Antibody Fv against a NIPSNAP family protein: how single and paired swaps change predicted binding

The target is the NIPSNAP family protein from Gordonia jinghuaiqii.

Target sequence: MIFEIRDYVAVPGKLPALISLFNEVSKPLMGKHELELVTAGMTCIGEDAFNGISYTIRFADLGDLDAKWSAFLSDPVWVTELAARTADGPIVGKMTRRVFDETPFGTIA

The binder is an antibody Fv, with a heavy chain (HC) and a light chain (LC), each numbered sequentially from its first residue.

Starting binder: VH: QVQLQQSGPELVRPGVSVKISCKGSGYTFTSKKIHWVKQSHAESLEWIGVINPFLGRTNYNQKFKDKATMTVDISSSTAYLELARLTSEDSAIYYCARSLTNGKLFDYWGQGTLVTVSS VL: DIVMTQTPKFLLVSAGDKVTITCKASQSIYDFATWYQQKPGQSPKLLIYYADKRYAGVPDRFTGSGYGTDFTFTISTVQAEDLAVYFCQQSRGDTPTFGGGTKVEIK

Computed backbone of the complex, before any changes:
């Protein structure tokens, strides 16, 4: 199993729009395309506090990650809703991602 | 060969609690969430909530938040629904279900557990 | 919660007839509509998901369509074994909700 952590920093003033995009569009589509959402949160302490979100998705392997994200990103709901919600400019200022392999540690209860 | 086997019918008096079981087999029990659905009559289906057997996390329909408690026993691959302070309005068939995806699409359903609250 | 208004509540039809059932969502559910069949004495069975995708083993006579708020489920040539209650469901929201059901009887 591998885990992908995605960190997003909103364009100044756009955090509510980023959260709305996640809750109303991304979450349902993650369910549809079987992206297993493990956690999600808003940054409360640290760099970009109260202007960023982070979430973690579990995948079987890198092939699974690629197939599921490809299906998500090509879904007409995603394409249409993202276009509508960014008509007045971008929502995301910065995005970073990291992929972790759990194999060396086994299952942590 | 995925199967959800529920406990048998319950006939109970008002004011007591009942606990329904749902045993999963034919798949890795902790890999999928268990949902509960109430059917009060032939044309009334209501979602009660979902439990993640791996994390133990629950999410309840607000309507059932004070009525229902969902738990799991991973060692026996069994989910439970407890219904508190029963009234005649709680008389229904209760289903456990597993989703087709991580979404809320139910392709495997238990056989249902009839709960009858007699006055 | 997203309300699913399902019509009609009852249909009496002859074998070979076309059955059409509709669901209207109180707000857009994109393509997140699901249709179930519940035969007498049985658990619901998944027929159609994501508005128009047929579940494995479901005959071609069962179809679904729609996007946004208006969804249609059709049995092109109804058969005697199709006697059941049919439900729509939305799965966009955190709380899935069901339509009120349509009882289909065959004369």
């Amino acid at each position: 199993m591998i885990f992908e952590i995605r960190d997003y920093v909103a364009v100044p003033g756009k955090l509510p729009a980023l959260i709305s995009l996640f809750n109303e569009v991304s979450k349902p589509l993650m369910g549809k395309h079987e992206l297993e959402l493990v956690t999600a949160g808003m940054t409360c302490i640290g760099e970009d506090a109260f202007n960023g979100i982070s979430y973690t998705i579990r995948f079987a392997d890198l092939g699974d990650l690629d197939a599921k994200w490809s299906a998500f990103l090509s879904d007409p709901v995603w394409v249409t809703e993202l276009a509508a919600r960014t008509a007045d400019g971008p929502i995301v200022g910065k995005m970073t991602r990291r992929v972790f392999d759990e194999t060396p540690f086994g299952t942590i209860a | 060969q995925v199967q959800l086997q529920q406990s048998g019918p319950e006939l109970v008096r008002p004011g007591v609690s009942v606990k329904i079981s749902c045993k999963g087999s034919g798949y890795t029990f902790t890999s999928k969430k268990i949902h509960w659905v109430k059917q009060s009559h032939a044309e009334s289906l209501e979602w009660i909530g979902v439990i993640n057997p791996f994390l133990g996390r629950t999410n309840y329909n607000q309507k059932f938040k004070d009525k229902a408690t969902m738990t799991v026993d991973i060692s026996s691959s069994t989910a439970y629904l407890e219904l508190a302070r029963l009234t005649s309005e709680d008389s229904a068939i209760y289903y456990c279900a597993r989703s087709l995806t991580n979404g809320k699409l139910f392709d495997y359903w238990g056989q249902g557990t009839l709960v009858t609250v007699s006055s | 919660d997203i309300v699913m208004t399902q019509t009609p509540k009852f249909l009496l039809v002859s074998a070979g007839d076309k059955v059409t059932i509709t669901c209207k969502a109180s707000q857009s559910i994109y393509d997140f509509a699901t249709w179930y069949q519940q035969k007498p004495g049985q658990s619901p069975k998944l027929l159609i998901y994501y508005a128009d995708k047929r579940y494995a083993g479901v005959p071609d006579r069962f179809t679904g369509s729609g996007y946004g708020t208006d969804f249609t489920f059709t049995i092109s040539t109804v058969q005697a074994e199709d006697l059941a209650v049919y439900f729509c469901q939305q799965s966009r929201g955190d709380t899935p909700t069901f339509g009120g059901g349509t009882k289909v009887e065959i004369k």

Nothing here was tested at the bench: the structures are computed, and so is every effect on binding.

The first variant is LC Y50D, a swap in CDR-L2 of the starting design, which serves as the first incumbent. It is strongly disfavored by the calculation, so Tyr50 stays. In the incumbent, Tyr50 lays its ring against target Lys32. With Asp there, the model can't settle on a reliable placement for the side chain. An acid facing a lysine looks sensible on paper, but Asp is small and has no ring, and the lost aromatic surface is the likely cost.

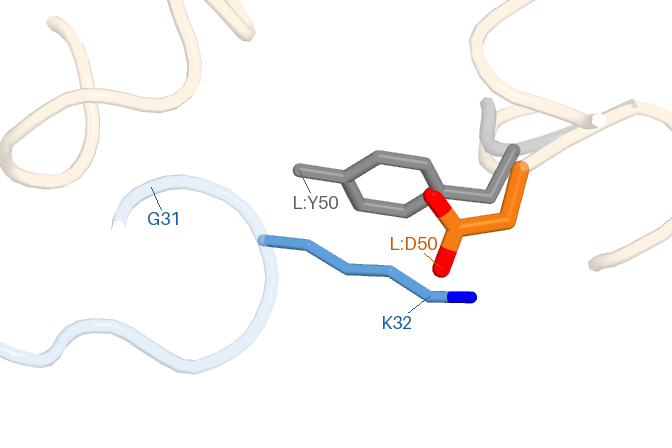
Close-up of LC Y50D, with the old side chain in gray, the new one in orange, and target residues Gly31 and Lys32 in blue. These views use one predicted model apiece and draw its polar contacts as dashes; only those that persist from model to model count as bonds in the text.

Next comes HC N102K, in CDR-H3. This swap is predicted to be beneficial and is carried forward. Asn102 makes only weak contact with target Gly31, Glu34, Leu35 and Glu36. Lys102 rests firmly against Glu34, and the neighboring HC Thr101 gains a hydrogen bond to that same glutamate. A plausible reason is charge: a lysine suits an acidic patch better than a neutral asparagine does.

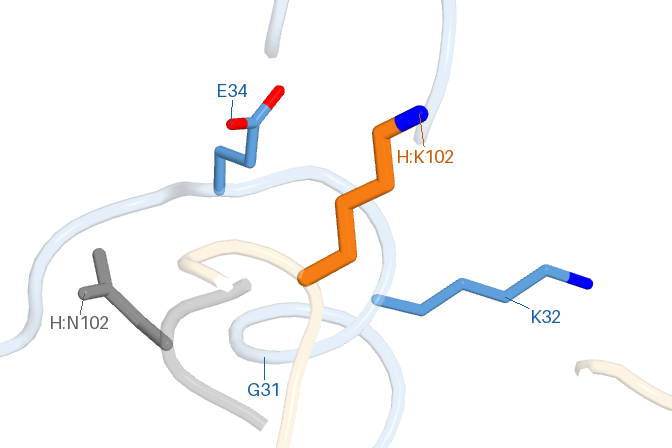
Close-up of HC N102K, the old binder laid onto the new pose, with target residues Gly31, Lys32 and Glu34.

The third variant puts LC Y30H into CDR-L1. Predicted binding is greatly reduced, and the incumbent keeps Tyr30. That tyrosine hydrogen-bonds through its side chain to the backbone of target Glu24 and packs against Val77 and Glu81. The model has no reliable placement for His30, so the new contacts can't be read with confidence. Histidine's smaller ring may simply fill this spot less well.

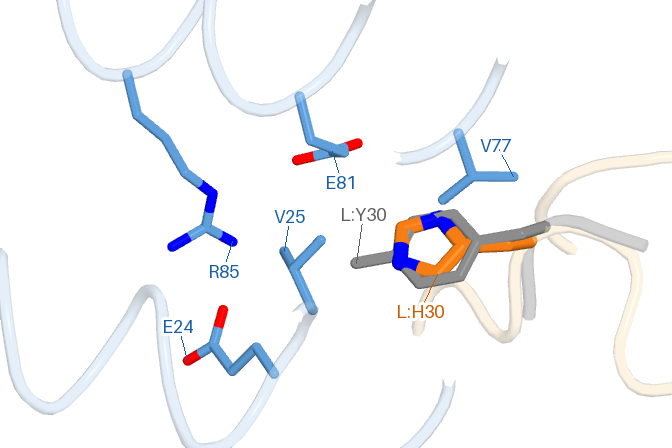
Close-up of LC Y30H, with target residues Glu24, Val25, Val77, Glu81 and Arg85.

Now two heavy-chain swaps arrive together: F54R in CDR-H2 and T101N in CDR-H3. The pair is superior by the score, and both become part of the incumbent. Phe54 was stacked on target Arg58. Arg54 instead forms a salt bridge with Glu36, though it also sits near the like charge of Arg58. At 101, the hydrogen bond from Thr to Glu34 goes, while Asn still packs on that residue. The new salt bridge may well contribute, but the pair doesn't show which swap matters more.

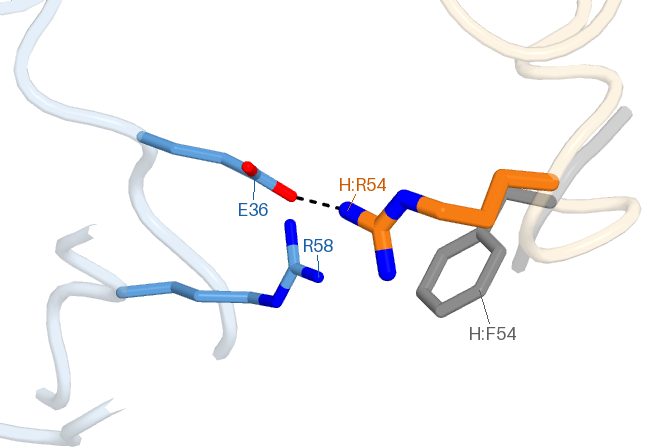
Close-up of HC F54R, with target residues Glu36 and Arg58.

The following variant combines LC Y30D in CDR-L1 with LC D94G in CDR-L3. It is expected to hurt badly, and neither swap is kept. Asp30 still touches Val77 but loses the hydrogen bond to the Glu24 backbone and lies close to Glu81, another acid. Gly94 has no side chain to continue Asp94's salt bridge with target Lys27. LC Tyr67 also lets go of Val77, and LC Arg92 trades its packing on Pro28 for a hydrogen bond to the Glu24 backbone. HC Lys102 gains contacts with Gly31, yet these evidently don't compensate. Acid beside acid is a likely part of the trouble, though the two swaps can't be separated.

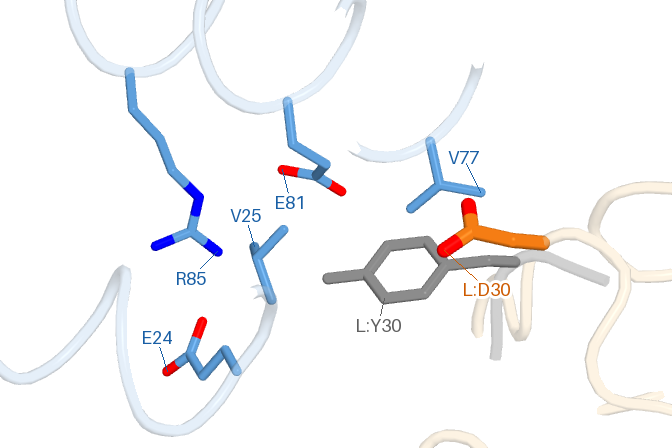
Close-up of LC Y30D, with target residues Glu24, Val25, Val77, Glu81 and Arg85.

Another pair spans both chains: HC N101S in CDR-H3 and LC F32L in CDR-L1. The calculation disfavors it by a wide margin, so Asn101 and Phe32 remain. Phe32 covers target Pro28, Leu29 and Lys32, whereas Leu32 holds on to Lys32 alone. On the heavy chain, Ser101 bonds to Glu34 through its own backbone, as does Lys102, which no longer packs on that residue. HC Lys32 picks up a salt bridge with Glu34, and HC Asn52 a hydrogen bond to Glu36. Several polar contacts are therefore gained in a much poorer variant. Loss of the aromatic surface at LC 32 is a reasonable suspect, not a proven one.

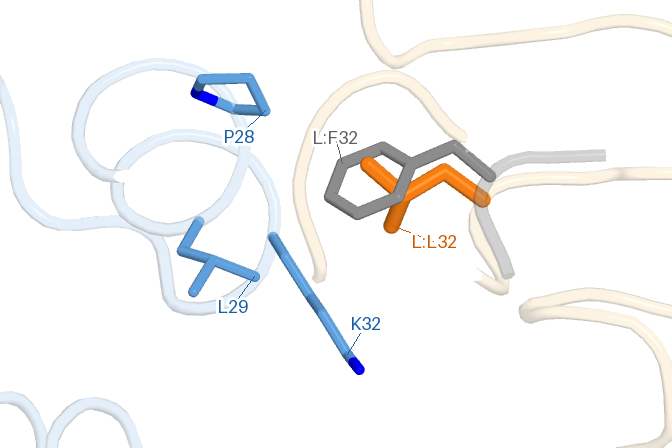
Close-up of LC F32L, with target residues Pro28, Leu29 and Lys32.

HC I34M is a single swap in CDR-H1. It is predicted to be neutral, and the incumbent keeps Ile34. Neither side chain has a steady contact with the target. Exchanging one hydrophobic residue for another away from the contact surface would be expected to change little.

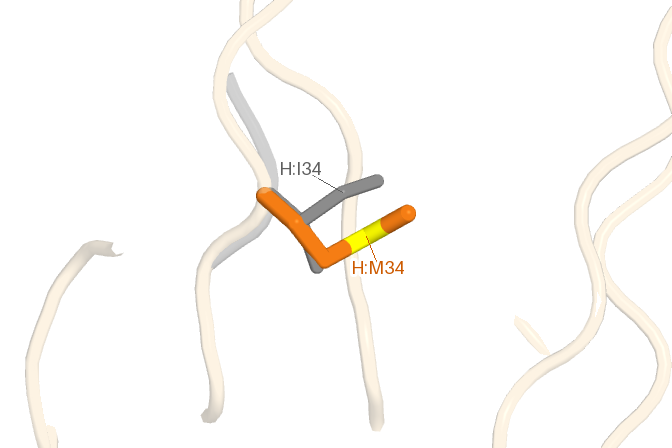
Close-up of HC I34M, where no target residue is close enough to be drawn.

Then HC R54F in CDR-H2 is paired with HC K102N in CDR-H3, returning both positions to their starting residues while Asn101 stays. Predicted binding is essentially unchanged, and the incumbent stands. Phe54 gives up the salt bridge with Glu36 but packs on Arg58 again. Asn102 loses Lys102's salt bridge with Glu34, though it still packs there and on Gly31, and it pairs backbone to backbone with Gly31. Asn101 adds contacts with target Lys32, including a hydrogen bond to its backbone. Ring packing and new polar contacts may offset the lost charge pairs, so the charges at 54 and 102 don't look indispensable in this setting.

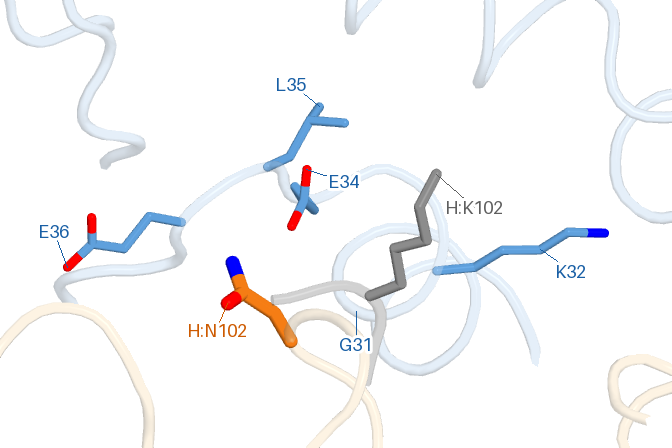
Close-up of HC K102N, with target residues Gly31, Lys32, Glu34, Leu35 and Glu36.

In the next variant, HC R54Q in CDR-H2 is joined by LC Y50E in CDR-L2. The combination is far inferior by the score, and both swaps are dropped. Gln54 has no charge to pair with Glu36 and only grazes Arg58. Glu50 still packs on target Lys32, and LC Arg92 gains a hydrogen bond to the Glu24 backbone. The loss of Tyr50's ring could account for much of the damage, as with Asp at that position, but Gln54 may share the blame.

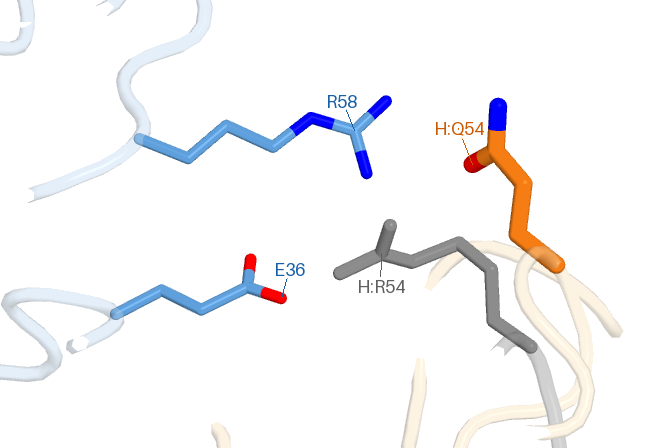
Close-up of HC R54Q, with target residues Glu36 and Arg58.

Position 54 changes again with HC R54L, this time alongside LC Y55N in CDR-L2. This variant is predicted to be strongly deleterious, and the incumbent retains Arg54 and Tyr55. Leu54 has no steady contact with the target, so the salt bridge with Glu36 is gone, and HC Lys102 stops packing on Glu34. LC residue 55 lacks a steady target contact both before and after, so contacts reveal nothing about its share. Leucine offers neither arginine's charge nor phenylalanine's ring, which may be why it finds no partner here.

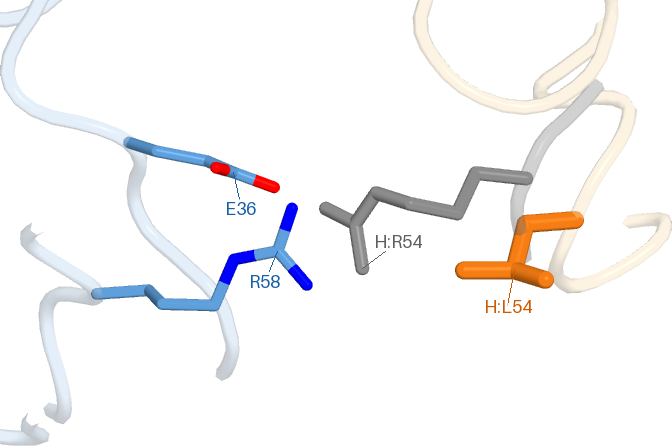
Close-up of HC R54L, with target residues Glu36 and Arg58.

HC L55I in CDR-H2 and HC L105V in CDR-H3 are tried as a pair. Together they are favored by the calculation, and both are carried forward. The swapped side chains don't explain this directly: Leu55 had only a faint contact with Glu36, Ile55 has no steady one, and residue 105 has none in either form. The visible gains are next door. HC Asn101 now hydrogen-bonds to the backbone of target Lys32, while HC Lys102 packs on Gly31 and pairs with it backbone to backbone. The small changes in hydrophobic shape may let the loops settle differently, but that is a guess.

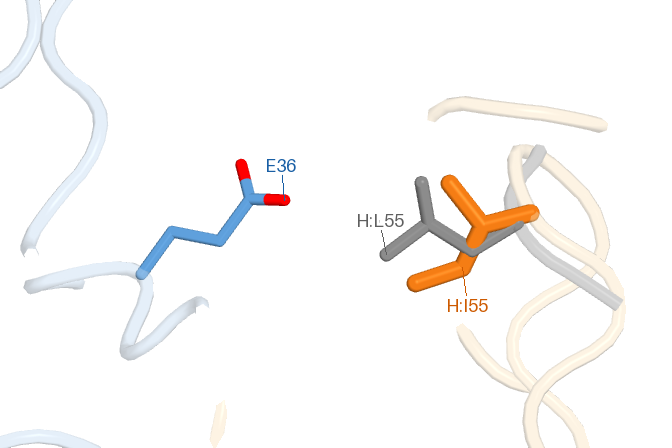
Close-up of HC L55I, with target residue Glu36.

The variant after that carries HC K33N in CDR-H1 and LC R92K in CDR-L3. It is expected to help, and both swaps enter the incumbent. HC residue 33 has no steady target contact before or after. At LC 92, Arg packed on Pro28; Lys keeps that contact, packs on Glu24 as well, and forms a salt bridge with it. The added charge pair is the most visible candidate for the gain, although a contribution from Asn33 can't be excluded.

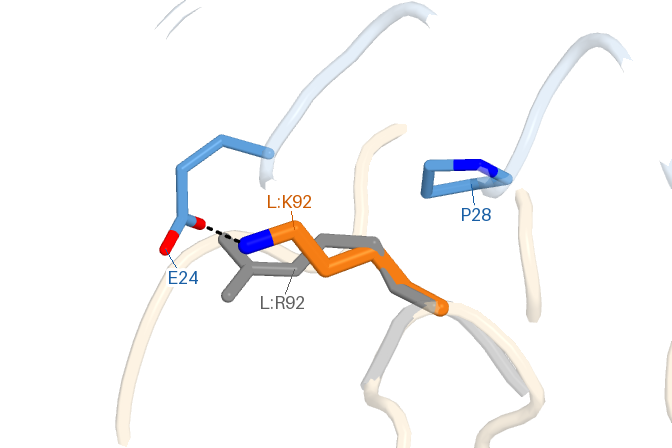
Close-up of LC R92K, with target residues Glu24 and Pro28.

HC R57I in CDR-H2 now comes with LC Y50D, the light-chain swap from the first variant. Predicted binding is severely reduced, and the incumbent is unchanged. Arg57 had a side-chain hydrogen bond to the backbone of target Val38, and Ile57 can only brush past that residue. Asp50 does pack on target Lys32 here and makes a salt bridge with it, yet LC Tyr30 loses its hydrogen bond to the Glu24 backbone. HC Asn52 gains one to Glu36. Even with its charge satisfied, then, Asp doesn't appear to replace Tyr50's aromatic surface, though Ile57 may add to the loss.

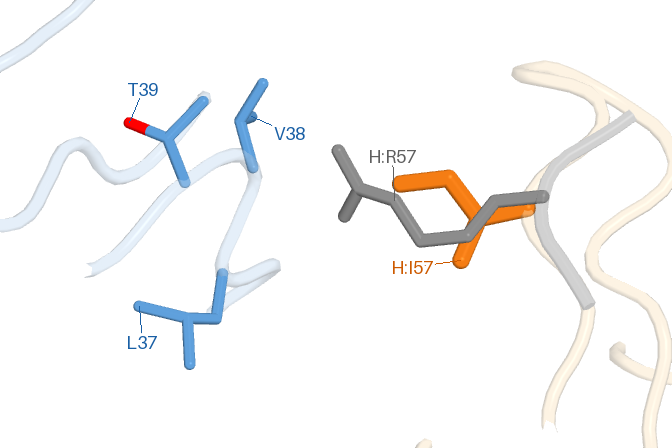
Close-up of HC R57I, with target residues Leu37, Val38 and Thr39.

HC R57I appears again, now with LC Y30H in CDR-L1. The pair is predicted to be deleterious, plainly so, and Arg57 and Tyr30 both stay. Ile57 has no steady target contact, and being nonpolar it can't restore the side-chain hydrogen bond to Val38's backbone. His30, by contrast, is modelled with all of tyrosine's listed contacts: the bond to the Glu24 backbone and the packing on Val77 and Glu81. Those contacts therefore don't show any cost from His30, and the split between the two swaps stays open.

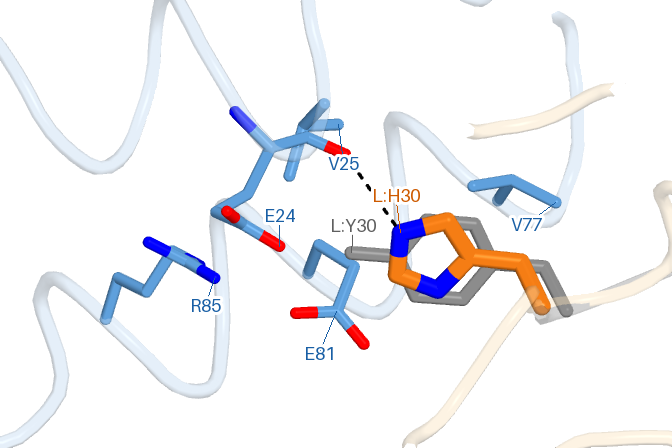
Close-up of LC Y30H, with target residues Glu24, Val25, Val77, Glu81 and Arg85.

HC K102Q is a single swap in CDR-H3. By the score it is neutral, and Lys102 is retained. Both residues pair backbone to backbone with Gly31 and pack on Gly31, Glu34 and Glu36. Gln102 adds a hydrogen bond from its own backbone to Glu34. With the packing preserved, losing the positive charge seems to cost little.

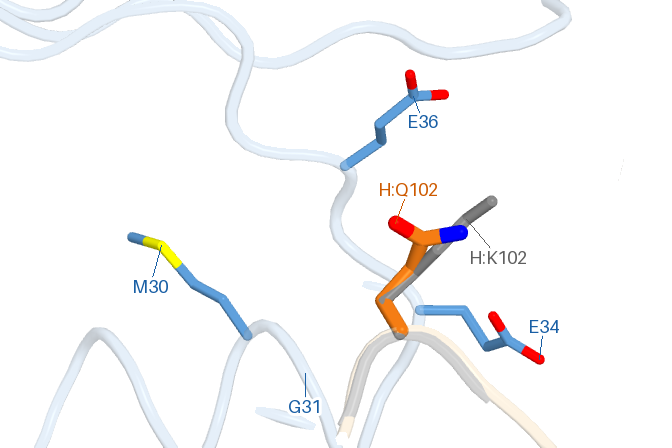
Close-up of HC K102Q, with target residues Met30, Gly31, Glu34 and Glu36.

That leaves the incumbent from the K33N and R92K variant as the best design overall, with predicted binding far better than the start. It carries HC K33N, F54R, L55I, T101N, N102K and L105V, plus LC R92K.

Final binder: VH: QVQLQQSGPELVRPGVSVKISCKGSGYTFTSKNIHWVKQSHAESLEWIGVINPRIGRTNYNQKFKDKATMTVDISSSTAYLELARLTSEDSAIYYCARSLNKGKVFDYWGQGTLVTVSS VL: DIVMTQTPKFLLVSAGDKVTITCKASQSIYDFATWYQQKPGQSPKLLIYYADKRYAGVPDRFTGSGYGTDFTFTISTVQAEDLAVYFCQQSKGDTPTFGGGTKVEIK

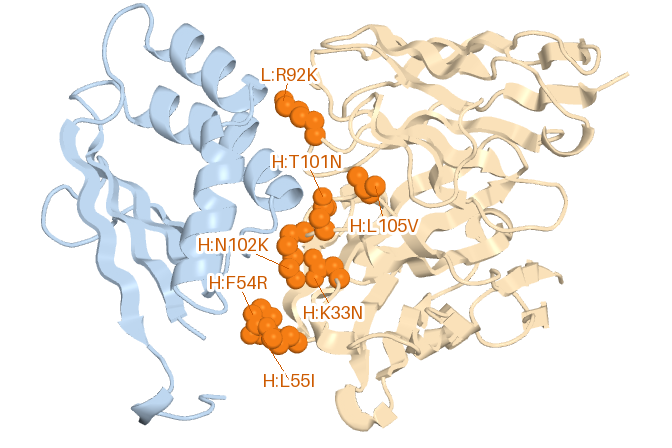
The whole final complex, with the target in pale blue, the binder in pale orange, and the side chains that differ from the start as orange spheres.

What do the predictions favor against this target? Above all, aromatic residues on the light chain. Tyr50 against target Lys32 has the firmest support: Asp fails alone, and Asp and Glu both fail in pairs, even where Asp forms a salt bridge. Tyr30, beside Glu24, Val77 and Glu81, is also worth keeping. His is poor there on its own, and His and Asp both sit in losing pairs. Phe32 covers Pro28, Leu29 and Lys32, but the case against Leu rests on one pair.

Charge placement comes next. The final model pairs LC Asp31 with target Lys32, LC Asp94 with Lys27, LC Lys92 with Glu24, and HC Arg54 with Glu36. Asp31 was never varied, and the other three were changed only in pairs, so their individual worth is uncertain. At HC 54, Arg and Phe both look workable, while Gln and Leu appear only in losing pairs. An acid near Glu81 is best avoided.

In CDR-H3, residue 102 should be polar and able to pack along Gly31 and Glu34. Lys is predicted to improve on the original Asn, Gln matches Lys, and Asn also holds up when Phe returns at 54. Asn at 101 suits the final model, with contacts to target Lys32 and Glu34. In CDR-H2, Arg57 is the safer choice for reaching Val38's backbone, since Ile loses that bond and features only in poorer pairs.

Finally, residues without target contacts still deserve attention. Met at HC 34 changes nothing, yet the L55I and L105V pair is predicted to help. A count of new polar contacts is a weak guide too: several losing variants gained some while giving up aromatic surface.